Designing a minibinder against a GLPGLI family protein

The target is a GLPGLI family protein from Cyclobacteriaceae, possibly a single domain of it. The site includes a strand near its C-terminus, a methionine-rich helix and neighbouring strands and loops.

Target sequence: MKKHILAIMACLLLSFISQQTEEAAIIYSTKVNMHKRIPEDRQEMKQMVPEFNITKNILLFNENESLYKSLPEEENPFDPSSGGNRIMIRTVSPNETYLDRDESLVTHLREFMGKKYLIKKEQNLIPWKLEQDTKEVQGFLCKSASYIDENQREIRAWYTEDIRVSLGPESYHGLPGLILEVAINDDDMVISADKIEWRTLKKNEIKAPKGGQEVSEEEYMAMIEEQMKSMGMQPQGSGGFRMIIRN

Starting 91-residue binder: MKFKIDFELSEALMASELGQKILFELIQEFKKELAKNDEDEIELNFKVIDSLSSENYTDEEIKELFLETVAEFVKDYPQFKRVYEVLKELE

Predicted starting complex, target first:
Amino acid sequence: MKKHILAIMACLLLSFISQQTEEAAIIYSTKVNMHKRIPEDRQEMKQMVPEFNITKNILLFNENESLYKSLPEEENPFDPSSGGNRIMIRTVSPNETYLDRDESLVTHLREFMGKKYLIKKEQNLIPWKLEQDTKEVQGFLCKSASYIDENQREIRAWYTEDIRVSLGPESYHGLPGLILEVAINDDDMVISADKIEWRTLKKNEIKAPKGGQEVSEEEYMAMIEEQMKSMGMQPQGSGGFRMIIRN
Amino acid sequence: MKFKIDFELSEALMASELGQKILFELIQEFKKELAKNDEDEIELNFKVIDSLSSENYTDEEIKELFLETVAEFVKDYPQFKRVYEVLKELE
Repeated sequence: MKKHILAIMACLLLSFISQQTEEAAIIYSTKVNMHKRIPEDRQEMKQMVPEFNITKNILLFNENESLYKSLPEEENPFDPSSGGNRIMIRTVSPNETYLDRDESLVTHLREFMGKKYLIKKEQNLIPWKLEQDTKEVQGFLCKSASYIDENQREIRAWYTEDIRVSLGPESYHGLPGLILEVAINDDDMVISADKIEWRTLKKNEIKAPKGGQEVSEEEYMAMIEEQMKSMGMQPQGSGGFRMIIRN
Repeated sequence: MKFKIDFELSEALMASELGQKILFELIQEFKKELAKNDEDEIELNFKVIDSLSSENYTDEEIKELFLETVAEFVKDYPQFKRVYEVLKELE
């Protein structure tokens, strides 16, 4: 009797302590509306293209660091029993985003033309406009915030103050709670939390990415721009490139 | 005659080896077909579109995106059909 009561109390204390640690794994689904990308004069392509591209990513965090990376798909994408041109399973992205939360330093692992790069930069401030709208995501009451990013996209985040970490998917951050959903240009792209796993992370489950050439963000962007210029393209002020070929 | 074709381009396409190979071949084939058909110029525009760092494309999807744009252009200007054929054969 006393041993079972002590064991029950110990289990409750461990559960309570586990709820007090800021360690978790959050599985996000990114859903891209592929049909909105089809020009109006080519709408017959809707029969050949799945309506949504869905990929999965995981955000891992503890008190000192976070890591955002892709999850491999579990299902066979070429299973002949699946319907025709339905949802295609995407390849796993090699990209990772690591954050040193103590120093506010970001390390992006990127691949450019088959070579890996580590882009190190300070964490940006996001000019969120806090809004009045609320909704539930994964059983949490969320508030909305929005801003226009450098690519002129309207970003809307839904965050919960019930989980007091200033983190989110895809380097979105800086709200007084965990971001559980991000909508980009309305429903053009939607990132949603599918599952929240409250658990002690395994040793080395969060690991700063390695094996790439270290560059600044400016150096990385200059490298891309130089590659495009080497082909004769000229950067445009509105973003993008132009090339005029004359005979 | 002078021509204009508009492409959409994401950071993932610009960073990929196949995307870069396609851009190079596209340019080379348009140069050849302008000279072959005694045409004056073509303007290639690449609009950077929305993307996420986690978004990725298979090699086949990358090819399809470029092929669709070129196919639409070649419907109006069949003298450039070779550009489509070369891109279709890329690995």

All structures and changes in binding described here are computed, not measured. Each variant mutates the running best, initially the starting binder, and its mutations carry forward only if it takes that place.

1. What follows from p.Ala15Tyr and p.Glu61Tyr? Binder Ala15 touches target Phe112 and shares a backbone hydrogen bond with target Met113, while binder Glu61 forms a salt bridge with target Arg90. Prediction: The variant is inferior by the score. The tyrosines instead meet target Ile224 and Met34, respectively, probably a poor exchange for the polar links.

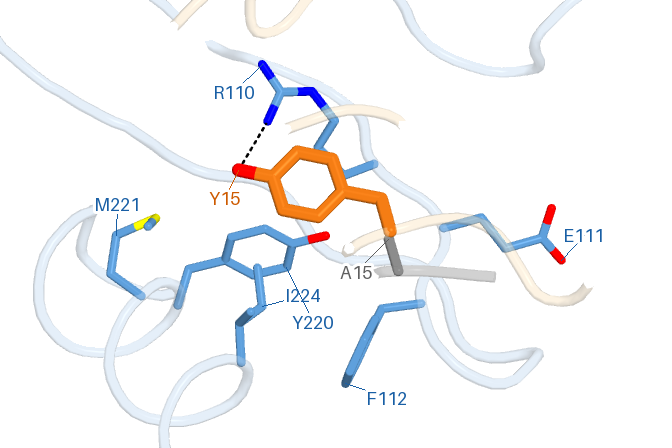
Mutation p.Ala15Tyr near target Phe112 and Ile224, with the old side chain gray, the new orange and target residues blue. Throughout, dashed lines are the polar contacts of just the one model drawn; the text counts only contacts that most of the models share.

2. How do p.Lys31Met, p.Glu41Lys and p.Glu43Leu fare? Binder Lys31 rests against target Ile245, and the glutamates pair with target Arg246 and Arg242. Prediction: A far weaker binder is expected. It docks differently, with both new strand residues against target Phe78. Lost charge complementarity may contribute.

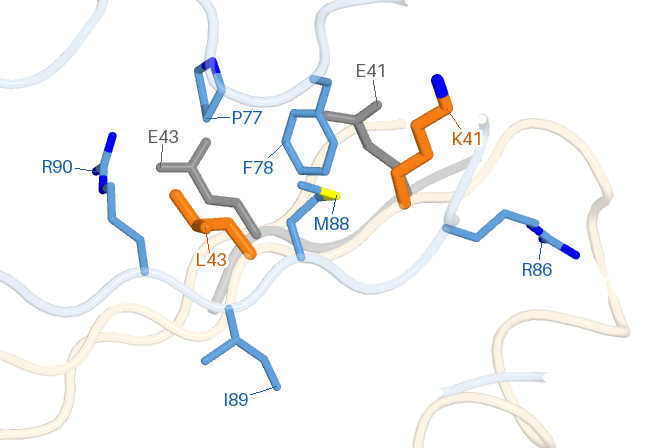
Mutations p.Glu43Leu and p.Glu41Lys near target Phe78 and Arg86, with the old binder overlaid on the new pose.

3. What about p.Glu41Ser with p.Glu68Gln? These glutamates contact target Arg246 and Met45, respectively. Prediction: The score is essentially unchanged. Binder Ser41 still touches target Arg246, and binder Gln68 only grazes the target. The salt bridge at position 41 appears dispensable.

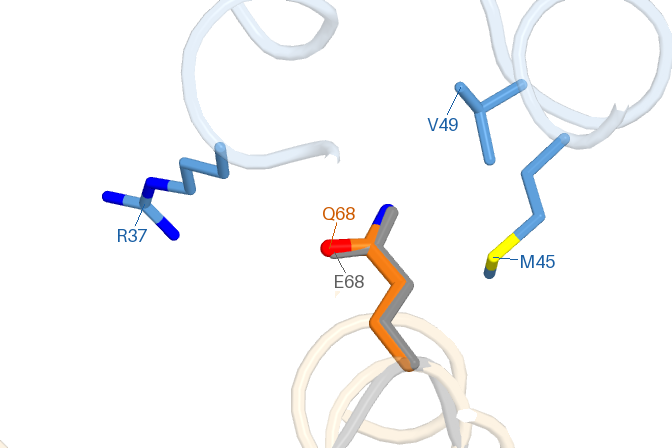
Mutation p.Glu68Gln near target Arg37, Met45 and Val49, with poses overlaid.

4. What do p.Asp50Glu and p.Tyr57Phe do? Binder Asp50 skims target Arg153, and binder Tyr57 skims target Arg37 and Arg90. Prediction: Binding is expected to stay similar. Binder Glu50 approaches the like-charged target Glu150, perhaps offsetting new packing elsewhere, while binder Phe57 makes little contact.

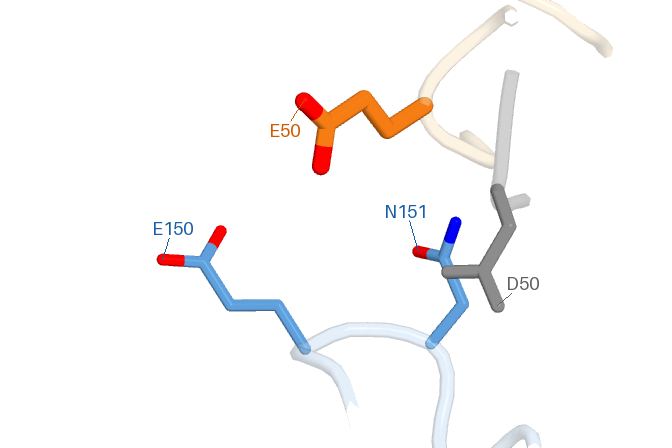
Mutation p.Asp50Glu beside target Glu150 and Asn151, with poses overlaid.

5. What happens with p.Ile27Tyr, p.Ile42Tyr and p.Ser51Asp? Binder Ile27 meets target Met231 and Met243, binder Ile42 pairs with target Ile245, and the serine has no steady partner. Prediction: This variant is far inferior by the score. It cannot be placed reliably, possibly because bulky, polar-tipped tyrosines fit this hydrophobic patch poorly.

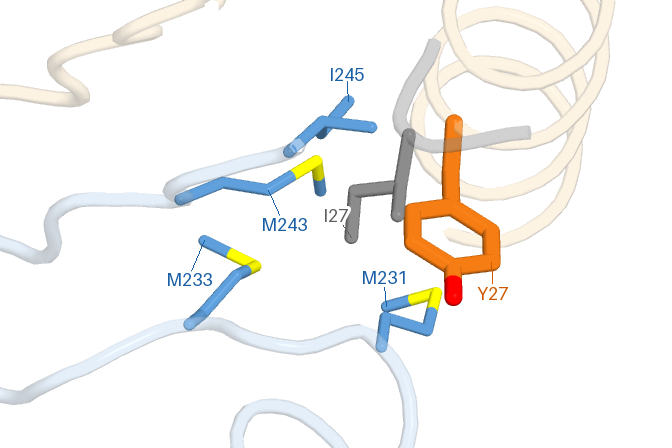
Mutation p.Ile27Tyr among target Met231, Met233 and Met243.

6. What does p.Ser51Lys do alone? Binder Ser51 sits in a loop without a lasting target contact. Prediction: The mutation is predicted to boost binding and joins the running best. The lysine lies against target Glu150, suggesting charge attraction. The pose also shifts, adding salt bridges from binder Glu8 and Glu55 to target Arg37 and Arg110, respectively.

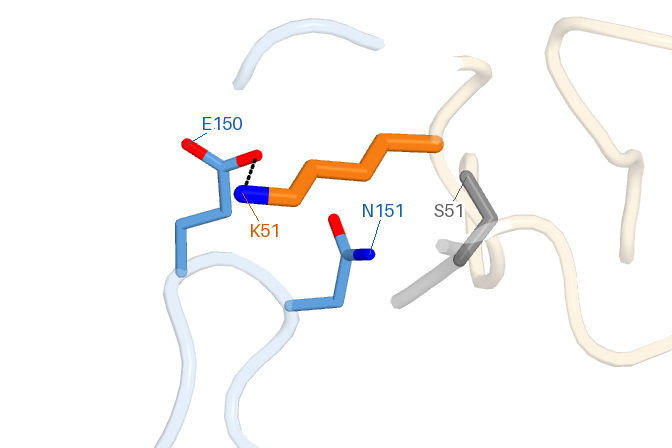
Mutation p.Ser51Lys beside target Glu150 and Asn151, with poses overlaid.

7. How do p.Ile27Met, p.Leu44Arg and p.Glu72Gln compare? Binder Ile27 and Glu72 touch target Met243 and Pro39, respectively. Binder Leu44 bonds to the backbone of target Met243 and leans on target Ile245. Prediction: Binding is predicted to diminish sharply. No dependable pose emerges, and placing arginine's charge in hydrophobic packing is one plausible cause.

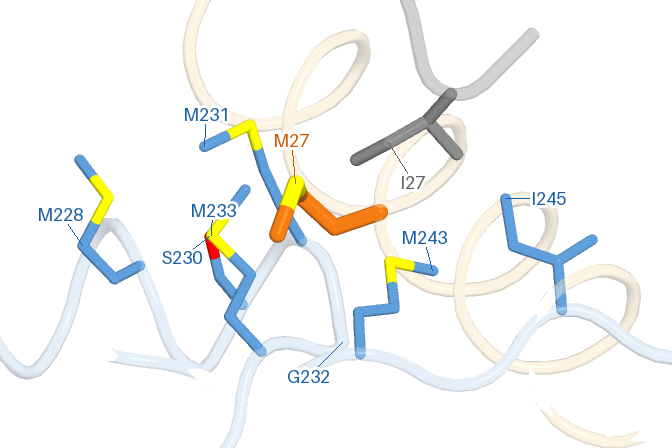
Mutation p.Ile27Met near target Met231 and Met243, laid onto the earlier pose.

8. What is the effect of p.Ala35Lys? Binder Ala35, in the second helix, only brushes target Asn247. Prediction: A weaker binder is expected. Lysine makes the same marginal contact, so the cost may be indirect: binder Glu17 and Lys51 lose their packing with target Met113 and Glu150.

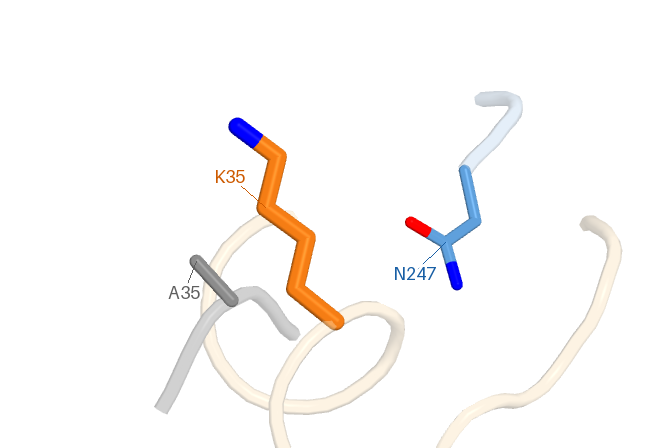
Mutation p.Ala35Lys beside target Asn247.

9. What if p.Ala35Lys comes with p.Asn56Ser? The alanine lies near target Asn247, while the asparagine hydrogen-bonds to target Arg153 and Tyr172 and touches target Ile184 and Met189. Prediction: By the score, the pair is inferior. Binder Ser56 retains only target Met189, but the lysine was unfavorable alone, so serine's share is unclear.

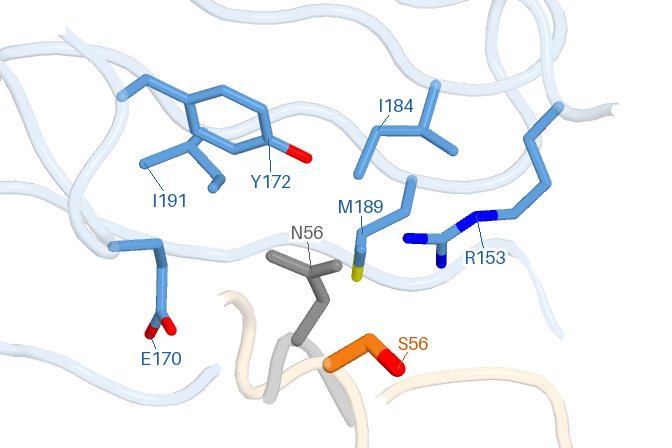
Mutation p.Asn56Ser near target Arg153, Tyr172 and Met189.

10. What comes of p.Ile42Leu and p.Glu55Ile? Binder Ile42 holds target Ile245 through backbone and side chain, and binder Glu55 bonds to target Asn95 and Arg110. Prediction: The variant is superior by the score and becomes the running best. In a shifted pose, binder Leu42 keeps only the backbone bond, while binder Ile55 settles against target Val32 and Met189. That hydrophobic contact may explain the gain, though neither mutation is tested alone.

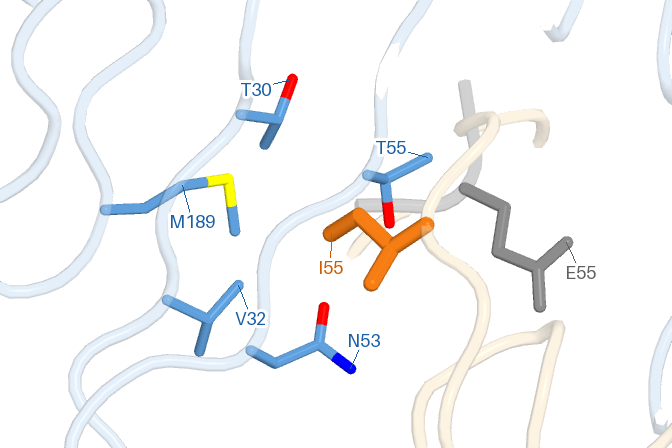
Mutation p.Glu55Ile near target Val32 and Met189, with poses overlaid.

11. How does p.Ile49Leu fare? Binder Ile49, in the second strand, touches target Asn151. Prediction: The score holds about level. Leucine keeps that contact and adds target Arg153, suggesting that either isomer fits.

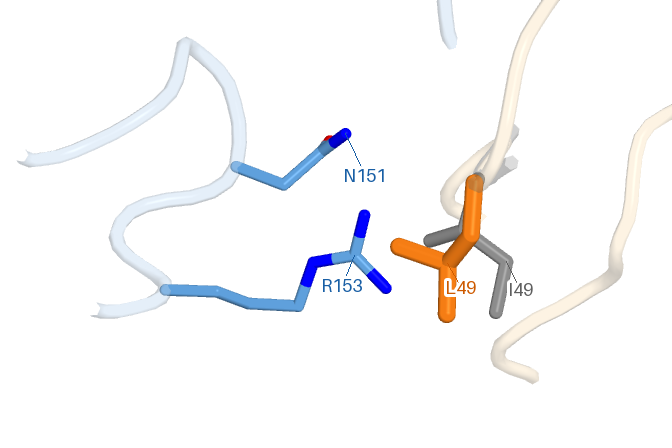
Mutation p.Ile49Leu beside target Asn151 and Arg153.

12. What about p.Asn45Arg? Binder Asn45 lightly contacts target Phe241 and Arg242. Prediction: The variant is expected to be a much weaker binder. Its placement is uncertain, but repulsion from target Arg242 could disturb the strand pairing.

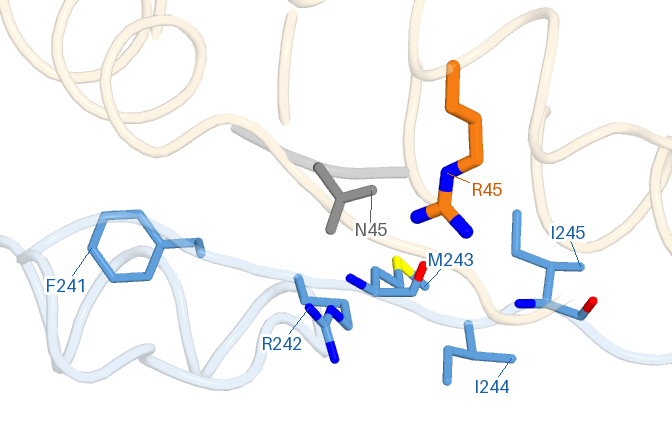
Mutation p.Asn45Arg near target Phe241 and Arg242, laid onto the earlier pose.

13. What do p.Leu42Val, p.Asn56Ser and p.Thr69Asp do together? Binder Leu42 and Asn56 make backbone hydrogen bonds to target Ile245 and Asn53, and the asparagine also touches target Val92. The threonine lacks a regular partner. Prediction: Little change in binding is expected. Valine adds packing with target Ile245 and aspartate pairs with target Arg37. Losses may balance these gains: serine misses target Val92, and binder Glu43 gives up its salt bridge to target Arg242.

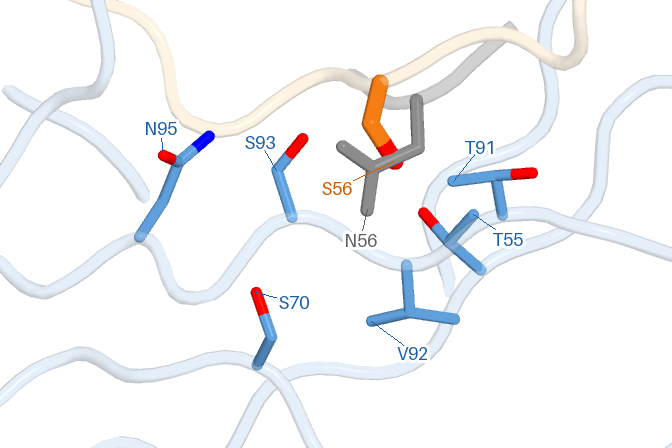
Mutation p.Asn56Ser near target Val92, Ser93 and Asn95.

14. What follows from p.Asp38Glu, p.Asp40Leu and p.Glu61Thr? Binder Asp38 grazes target Asn247, with which binder Asp40 shares a backbone bond. Binder Glu61 touches target Met34 and Val49 and hydrogen-bonds to target Asn53. Prediction: The combination is predicted to diminish binding greatly. No trustworthy pose remains, perhaps because separate anchors are disturbed at once.

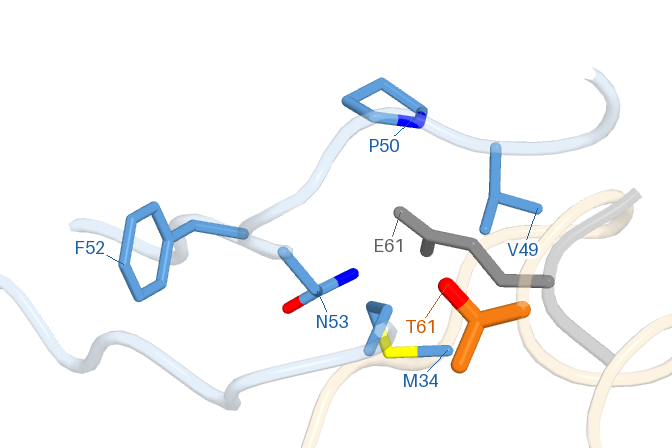
Mutation p.Glu61Thr near target Met34, Val49 and Asn53, laid onto the earlier pose.

15. How do p.Glu43Val, p.Phe46Asn and p.Ile55Asn compare? Binder Glu43 contacts target Arg242 and Ile244, binder Phe46 meets target Met233 and Phe241, and binder Ile55 meets target Val32 and Met189. Prediction: The result is far inferior by the score. The pose shifts, valine keeps only target Arg242, binder Asn46 loses target Met233, and binder Asn55 disengages. Polar asparagines probably suit these hydrophobic surfaces poorly.

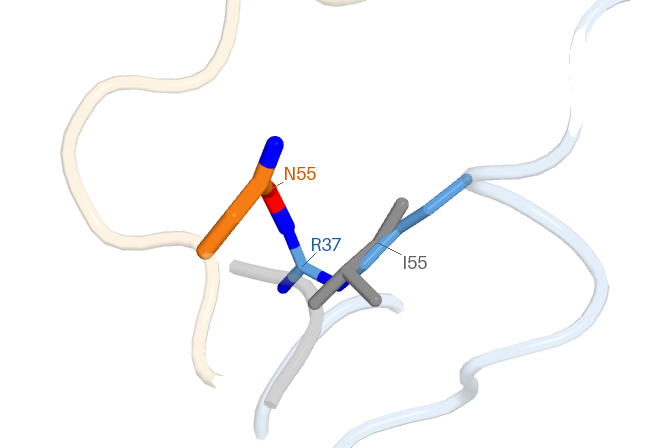
Mutation p.Ile55Asn with target Arg37, with poses overlaid.

16. What happens with p.Met14Leu, p.Leu42Val and p.Glu43Thr? Binder Met14 touches target Ile224 and Met228, binder Leu42 bonds to target Ile245, and binder Glu43 contacts target Arg242 and Ile244. Prediction: A stronger binder is expected, and all three mutations enter the running best. Leucine retains target Met228, valine adds packing with target Ile245, and threonine keeps both neighbours without the salt bridge. Beta-branched residues may favor the strand, but no mutation is isolated, and the same valine appeared in a neutral variant.

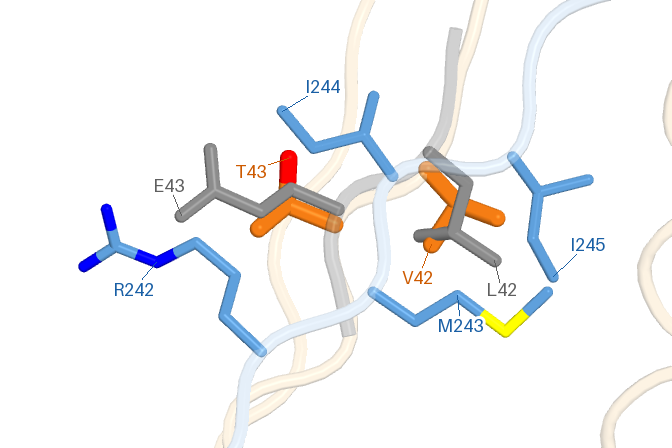
Mutations p.Glu43Thr and p.Leu42Val along target Arg242 to Ile245.

17. What is the effect of p.Glu61Trp? Binder Glu61, in the third helix, lies against target Met34 and Val49 and hydrogen-bonds to target Asn53. Prediction: Modelled binding diminishes steeply. Tryptophan touches target Met34, Pro50, Phe52 and Asn53 but lacks the hydrogen bond. Its bulk may also displace the nearby loop, since binder Ile55 loses target Val32.

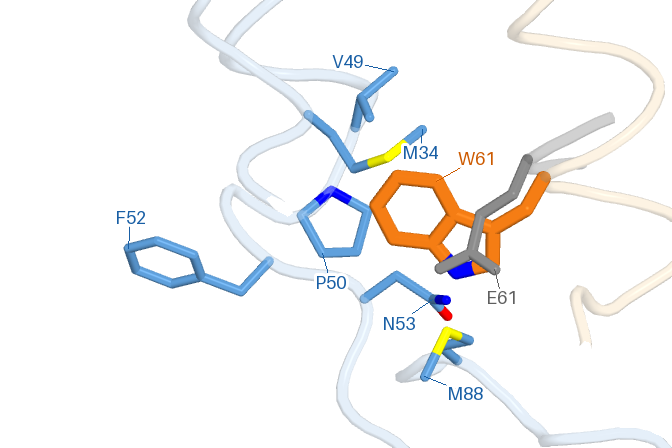
Mutation p.Glu61Trp among target Met34, Pro50, Phe52 and Asn53.

The overall best is variant 16, carrying p.Met14Leu, p.Ile42Val, p.Glu43Thr, p.Ser51Lys and p.Glu55Ile relative to the start. It is far superior to the starting binder by the score, and its interface is confidently predicted.

Final sequence: MKFKIDFELSEALLASELGQKILFELIQEFKKELAKNDEDEVTLNFKVIDKLSSINYTDEEIKELFLETVAEFVKDYPQFKRVYEVLKELE

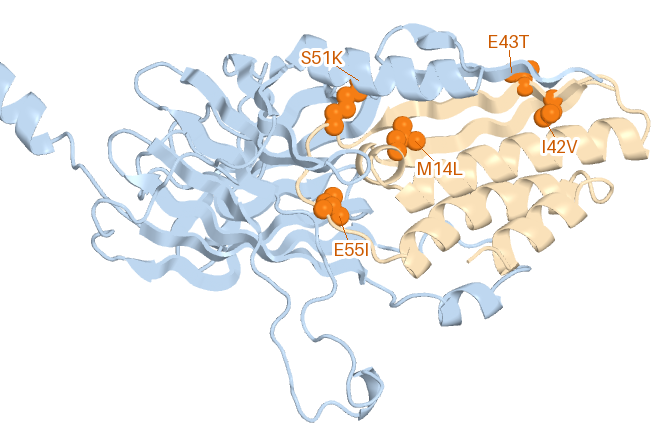
The final complex, with the target pale blue, the binder pale orange and side chains that differ from the start as orange spheres.

The predictions favor a binder strand whose positions 42, 44 and 46 pair by backbone with target Ile245, Met243 and Phe241 and carry hydrophobic side chains. Threonine suits binder position 43, and the salt bridges at 41 and 43 each seem optional. Nonpolar binder Leu14, Leu23 and Ile27 cover target Met228 and Met231, with the small binder Ala15 beside target Phe112.

In the binder loop, the predictions favor lysine at 51 near target Glu150 and a hydrophobic residue at 55 against target Val32 and Met189. They also favor keeping binder Glu61, which hydrogen-bonds to target Asn53. They argue against arginine at binder position 45, lysine at 35 and tryptophan at 61. Less certainly, because these came in combinations, they disfavor tyrosine at 15, 27 or 42 and polar or charged replacements at 44, 46 and 55.